Minibinder design against a bacterial GntR family regulator

The target was a bacterial transcriptional regulator of the GntR family, possibly a single domain of the full protein.

Target sequence: MIDFNGTKPIYQEIVSFYEDLIDRGALKAGELMPSVREVAIEEKINPNTVEKAFTILVKEGYLKNIPKKGFFVLERSHPISKEKRLKTAVSALLSEGYKAEEIREALSELEERNDRDS

The starting binder had 67 residues: EEEEEEEDTEEDARRARRALRRLIRLMRRKGYSVRFALVLVRHQKKRGASMRRLARMLQRIVRVFQQ

Co-folded model of the target and the binder:
Amino acid sequence: MIDFNGTKPIYQEIVSFYEDLIDRGALKAGELMPSVREVAIEEKINPNTVEKAFTILVKEGYLKNIPKKGFFVLERSHPISKEKRLKTAVSALLSEGYKAEEIREALSELEERNDRDS
Amino acid sequence: EEEEEEEDTEEDARRARRALRRLIRLMRRKGYSVRFALVLVRHQKKRGASMRRLARMLQRIVRVFQQ
């Protein structure tokens, strides 16, 4: 039973909830997450759904799984830092007065350069 | 970082309860299951968190959902 409401899978809600908490520092690096079983029992959902959500969080660099110990909030070398760094860089360009179209054009030119070099 | 153990005070318990009530209200507005908050509270208490640490954690989470 993956989705009871028919509009958004519950595992996506779990992922979004914990991503928000970790991104904003409400759950700190190194902290032990509630177990898959604890979440499943409290939410009255299939443990496989919770495990799917936690696996996504591991894949995206929010959590690490330590066998026999559980899931821990990952210490600061995860892909979200790359995403924030990208957004920060683009925001800086916009603040300097570059328009979105100019940024897209520069990206296109860089992609053409890569094709020429291959 | 080593956690400091502290005895619970009634003031810290009141702060934790207020933060939890506010969090539940905010989560309902955003469409999250309020049970997510309960899971976190129970998990932290099982791990021996003081009411002071619990209140601080809940207050951080409230700020996440206040925007």

The site on the target comprised a helix bearing E13, F17, D20, L21 and R24, a loop running from G25 to P34, and an acidic helix bearing E38, E42 and E43. The binder faced it mainly with its second and third helices. Every structure and effect reported here was computed rather than measured. Mutations always refer to the binder.

Candidate 1. Y32F removed the hydroxyl from a loop tyrosine that lay against target F17 and hydrogen-bonded to target D20. Introduced into the running best, still the starting design, it produced a predicted loss in binding and was dropped. The variant could not be placed reliably. The hydroxyl, as the only difference, presumably helped to seat this design.

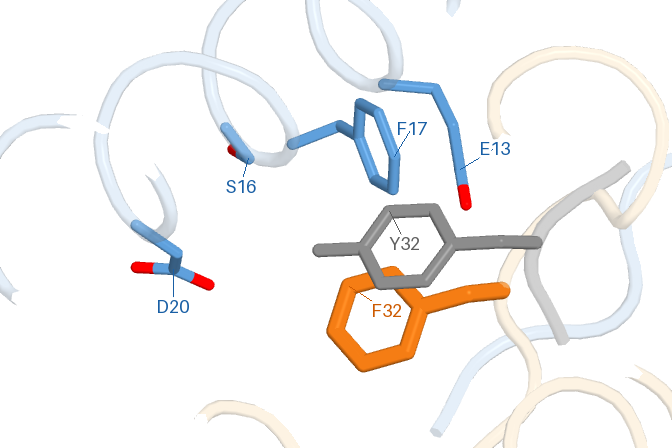
Y32F is shown with the old side chain in gray, the new one in orange, and target E13, S16, F17 and D20 in blue. These views use one predicted model apiece and draw its polar contacts as dashes; the description keeps to bonds found in a majority of the models.

Candidate 2. L38V, H43K and R47Q changed helix 2. L38 had grazed target E42, R47 had rested on target L32, and H43 had lain along target L32, M33 and P34, hydrogen-bonding to the L32 backbone. The variant showed poorer predicted binding and was discarded. V38 and Q47 touched the same partners, while K43 traded the backbone bond for a salt bridge to target E38. That trade may have been costly, but H43K was not tested alone.

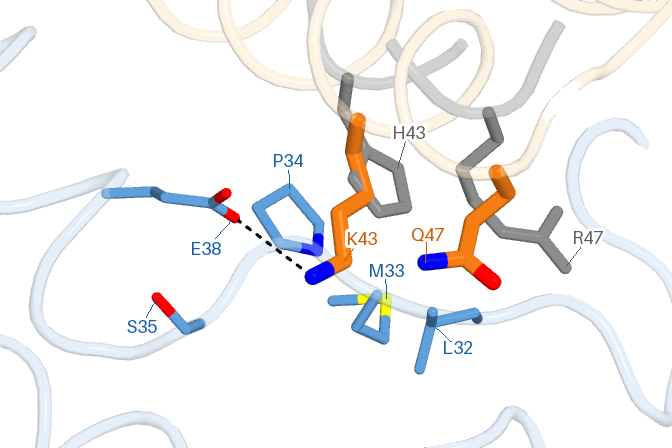
H43K and R47Q are shown with target L32, M33, P34, S35 and E38.

Candidate 3. I61V shortened a helix 3 side chain that sat against target L21. Grafting it onto the running best improved the modeled grip, and it was carried forward. V61 still met target L21, while binder L40 now reached that leucine too and binder L38 settled against target E42. The smaller residue may have let this particular design sit closer.

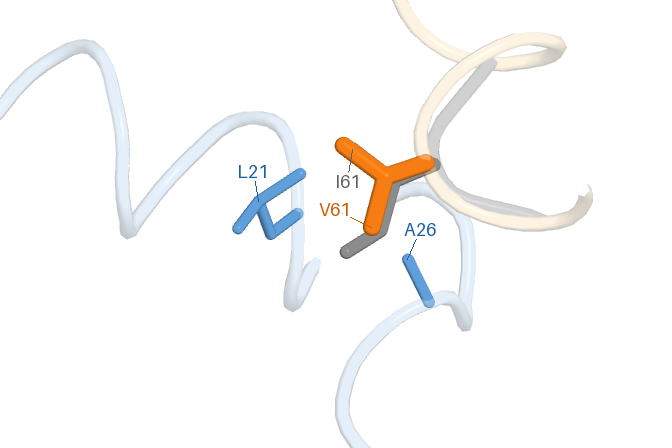
I61V is shown with target L21 and A26.

Candidate 4. L38M put a flexible, unbranched side chain in place of the helix 2 leucine touching target E42. With it in place, the binder appeared to match the running best in predicted binding, so L38 stayed. M38 made the same contact, which probably did not demand a precise shape.

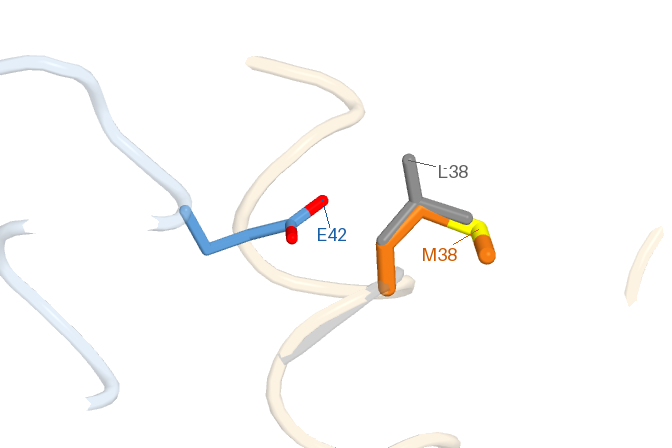
L38M is shown with target E42.

Candidate 5. M27E, R35M and V39L were made together. M27, in helix 1, had touched target F17. In helix 2, R35 had lain against target E42 and E43, bonding to the E43 backbone, and V39 had nestled among target P34, V39 and E42. The modeling suggested that the trio greatly loosened binding, and it was rejected. No dependable complex emerged. A carboxylate beside an aromatic ring, a lost positive charge near glutamates and added bulk were all plausible causes.

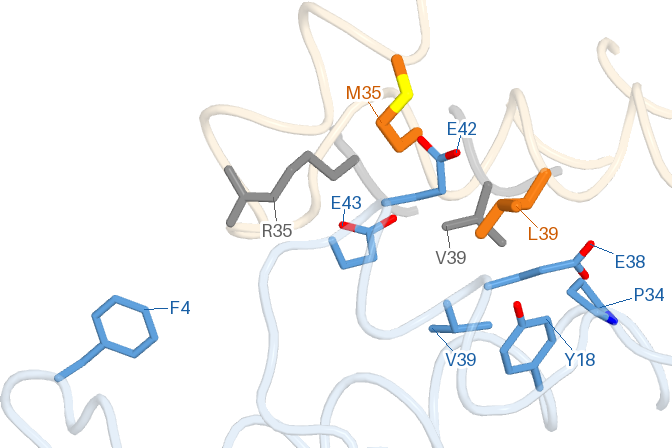
V39L and R35M are shown with target F4, Y18, P34, E38, V39, E42 and E43.

Candidate 6. R47Q, this time alone, removed a helix 2 charge that only brushed target L32. Introduced into the running best, it produced no net change in predicted binding and was not kept. Q47 was equally peripheral, which suggested that the loss in candidate 2 came from the other mutations.

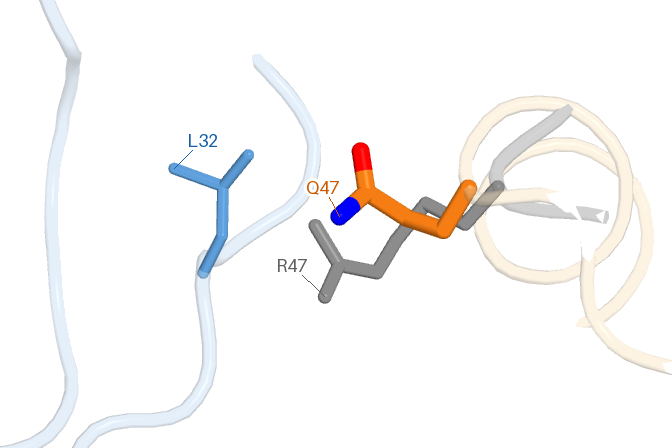
R47Q is shown with target L32.

Candidate 7. R35N, F36G and R42I altered helix 2. R35 had engaged target E42 and E43, F36 had spread across target I10, E13, I14, F17 and E43, and R42 had skimmed target I41 and E42. The variant showed far poorer predicted binding and was discarded. Its placement was uncertain. Removing two positive charges and a large ring probably cost much of the interface, and glycine may have weakened the helix, but these effects could not be separated.

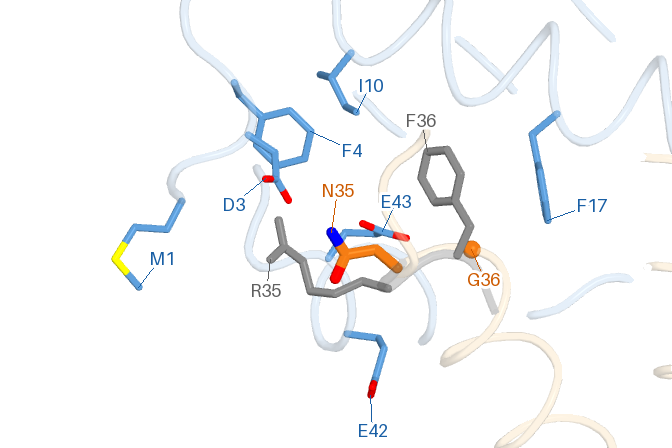
R35N and F36G are shown with the variant laid onto the earlier design's pose, near target F4, I10, F17, E42 and E43.

Candidate 8. F36R replaced that same ring, which had covered both hydrophobic and acidic target residues and made a backbone hydrogen bond to target E43. Grafting it onto the running best strengthened the predicted grip, and it was adopted. R36 formed salt bridges with target E13 and E43 while still lying against target F17. Arginine likely suited this mixed patch, offering a long stem to the ring and a charged tip to the acids. Binder Y32 gained contact with target E13 and lost its bond to target D20, so that bond appeared dispensable here.

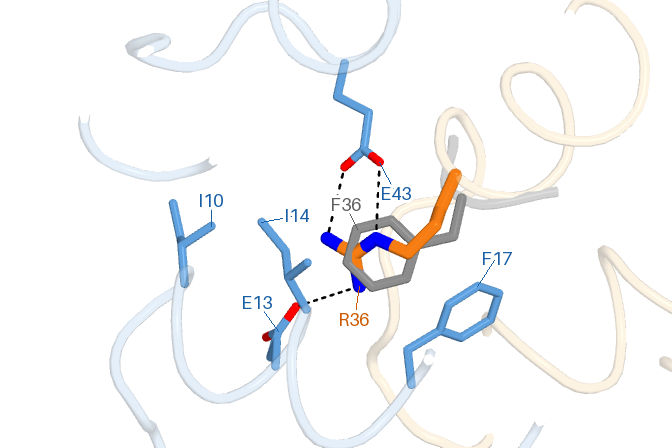
F36R is shown with target I10, E13, I14, F17 and E43.

Candidate 9. L40A cut back a helix 2 leucine that pressed against target F17. With it in place, the binder was predicted to underperform the running best by a wide margin, and L40 was retained. No trustworthy binding mode was found. Alanine probably left a gap at the hydrophobic center of the interface.

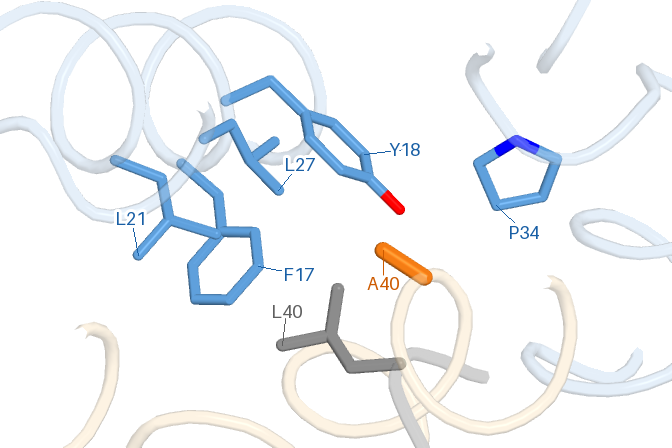
L40A is shown with target F17, Y18, L21, L27 and P34.

Candidate 10. L38Q made the residue beside target E42 polar. The modeled complex suggested that it did not change binding, and the running best stood. Q38 kept the contact, although binder Y32 drew away from target E13. As leucine, methionine and glutamine performed alike, the position seemed tolerant.

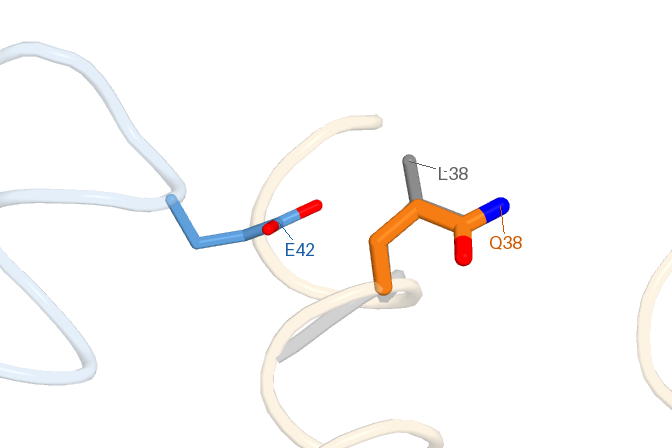
L38Q is shown with target E42.

Candidate 11. V39L, now alone, enlarged the helix 2 valine that sat among target P34, V39, E42 and E43. Introduced into the running best, it produced a loss in predicted binding and was dropped. L39 reached target E38 but no longer touched E43, and binder Y32 and L38 lost contact with target E13 and E42, respectively. The longer side chain may have nudged the helix out of a snug fit.

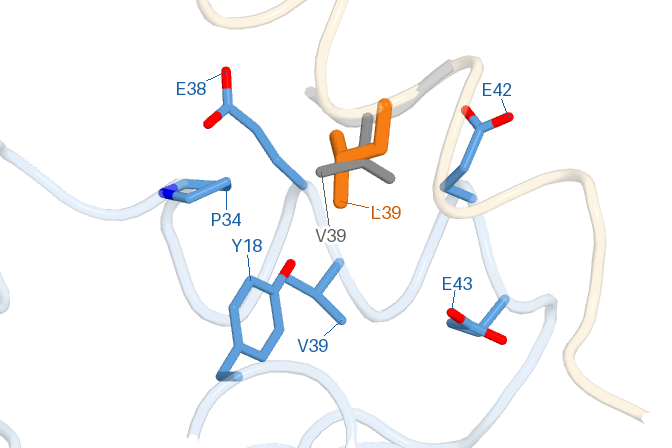
V39L is shown with target Y18, P34, E38, V39, E42 and E43.

Candidate 12. R36F, M57A and V64K came together. R36 had bridged target E13 and E43. In helix 3, M57 had grazed target A26, and V64 had covered target D20, L21 and R24. The variant showed much poorer predicted binding and was rejected. F36 recovered most of its earlier contacts but could not form salt bridges, A57 made no lasting contact, and K64 left target D20 and L21 for G25 and A26 while staying on R24. Given candidate 8, the reversion likely contributed, and uncovering target L21 may have added to the loss.

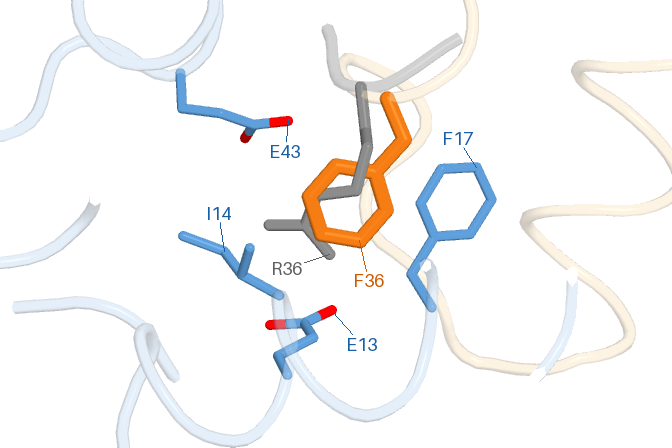
R36F is shown with target E13, I14, F17 and E43.

Candidate 13. V61I restored isoleucine where valine had been touching target L21. Grafting it onto the running best left the modeled grip essentially unchanged, so V61 remained. I61 also met target L21, binder R36 reached target I14 and Y18, and binder Q67 hydrogen-bonded to target R24. Valine's earlier advantage may therefore have depended on the background, which now included R36.

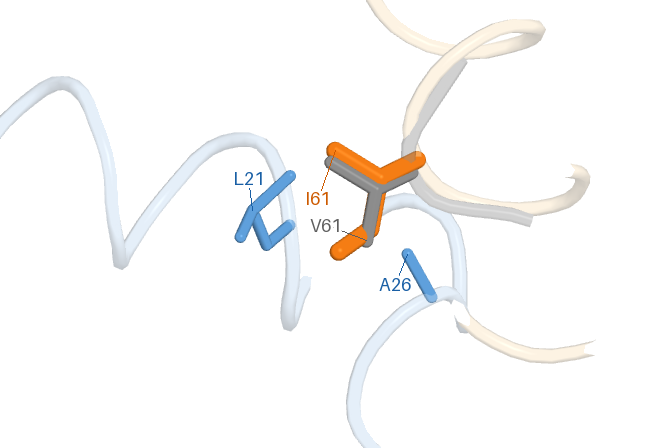
V61I is shown with the old binder laid onto the new pose, beside target L21 and A26.

Candidate 14. R35L, K46L and R60M exchanged three positive residues for hydrophobic ones. R35 had lain along target E42, E43 and K44, K46 in helix 2 had paired with target E38, and R60 in helix 3 had bonded to the target A26 backbone. Both arginines had also sat near target lysines. With these mutations in place, the binder fell far below the running best in predicted binding, and none was kept. No reliable complex formed. Losing polar contacts and attraction to the acidic surface probably outweighed any relief from repulsion.

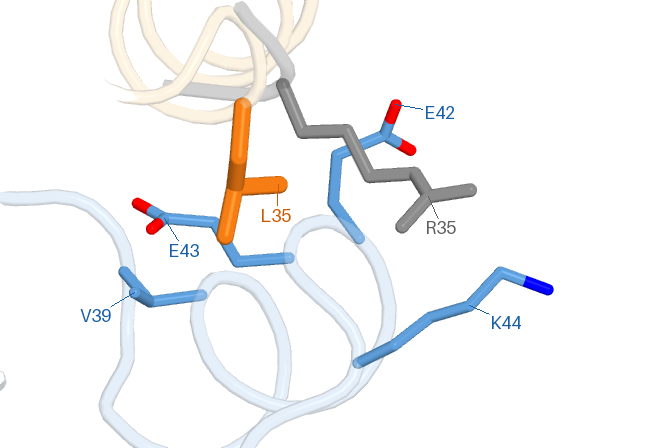
R35L is shown with the variant laid onto the earlier design's pose, near target V39, E42, E43 and K44.

Candidate 15. R42K, K45L and M57F were combined. R42 had formed a salt bridge with target E42, K45 in helix 2 had no consistent partner, and M57 had only skimmed target A26. The modeled complex suggested that the set tightened binding, and all three were carried forward. K42 kept the salt bridge and also packed against that glutamate, L45 stayed clear of the target, and F57 reached target L27. The ring may have extended the hydrophobic contact, though no single mutation could be credited.

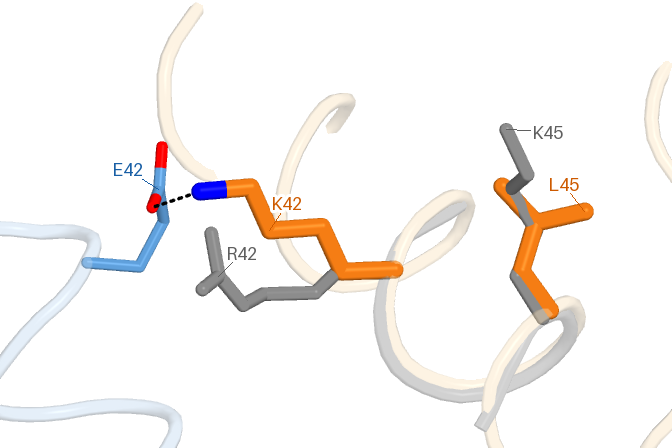
R42K and K45L are shown with target E42.

Candidate 16. R47Q again replaced the arginine at the fringe of target L32. Introduced into the updated running best, it produced no net change in predicted binding and was left out. Q47 made the same marginal contact, so the charge appeared to matter little.

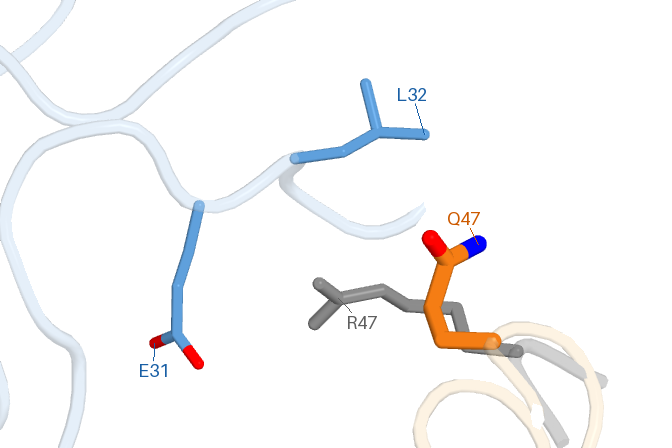
R47Q is shown with target E31 and L32.

The best design overall was candidate 15, which carried F36R, R42K, K45L, M57F and I61V. It had a confidently modeled interface and was predicted to bind far better than the starting design.

Final sequence: EEEEEEEDTEEDARRARRALRRLIRLMRRKGYSVRRALVLVKHQLKRGASMRRLARFLQRVVRVFQQ

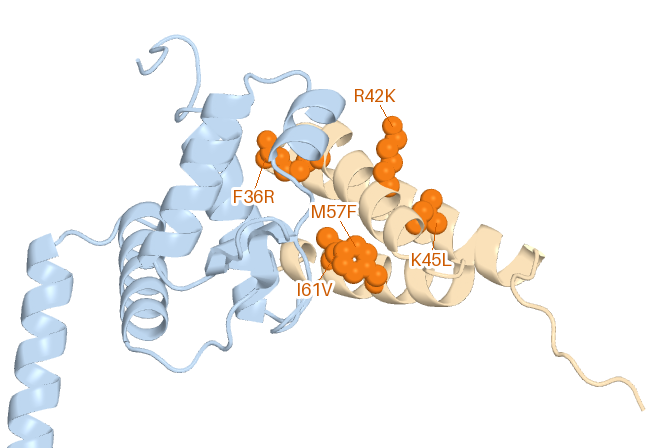
The final complex is shown with the target in pale blue, the binder in pale orange, and side chains that differ from the start as orange spheres.

The predictions favored a hydrophobic center flanked by positive charge. Binder M27, Y32, L40, V61, V64 and F65 covered target F17 and L21, and F57 reached target L27. Position 40 needed more bulk than alanine, position 39 preferred valine to leucine, and position 32 preferred tyrosine to phenylalanine in the starting design. Arginine was favored over phenylalanine at 36, where it could touch target F17 and pair with target E43.

Binder R35, K42 and K46 lined the target's acidic helix, while H43 and R60 bonded to the backbone of its loop, although these residues were changed only in groups. Positions 38 and 47 tolerated substitution, and 61 eventually accepted valine or isoleucine. The predictions argued against hollowing out the center, crowding position 39, or stripping several positive charges from the binding face at once.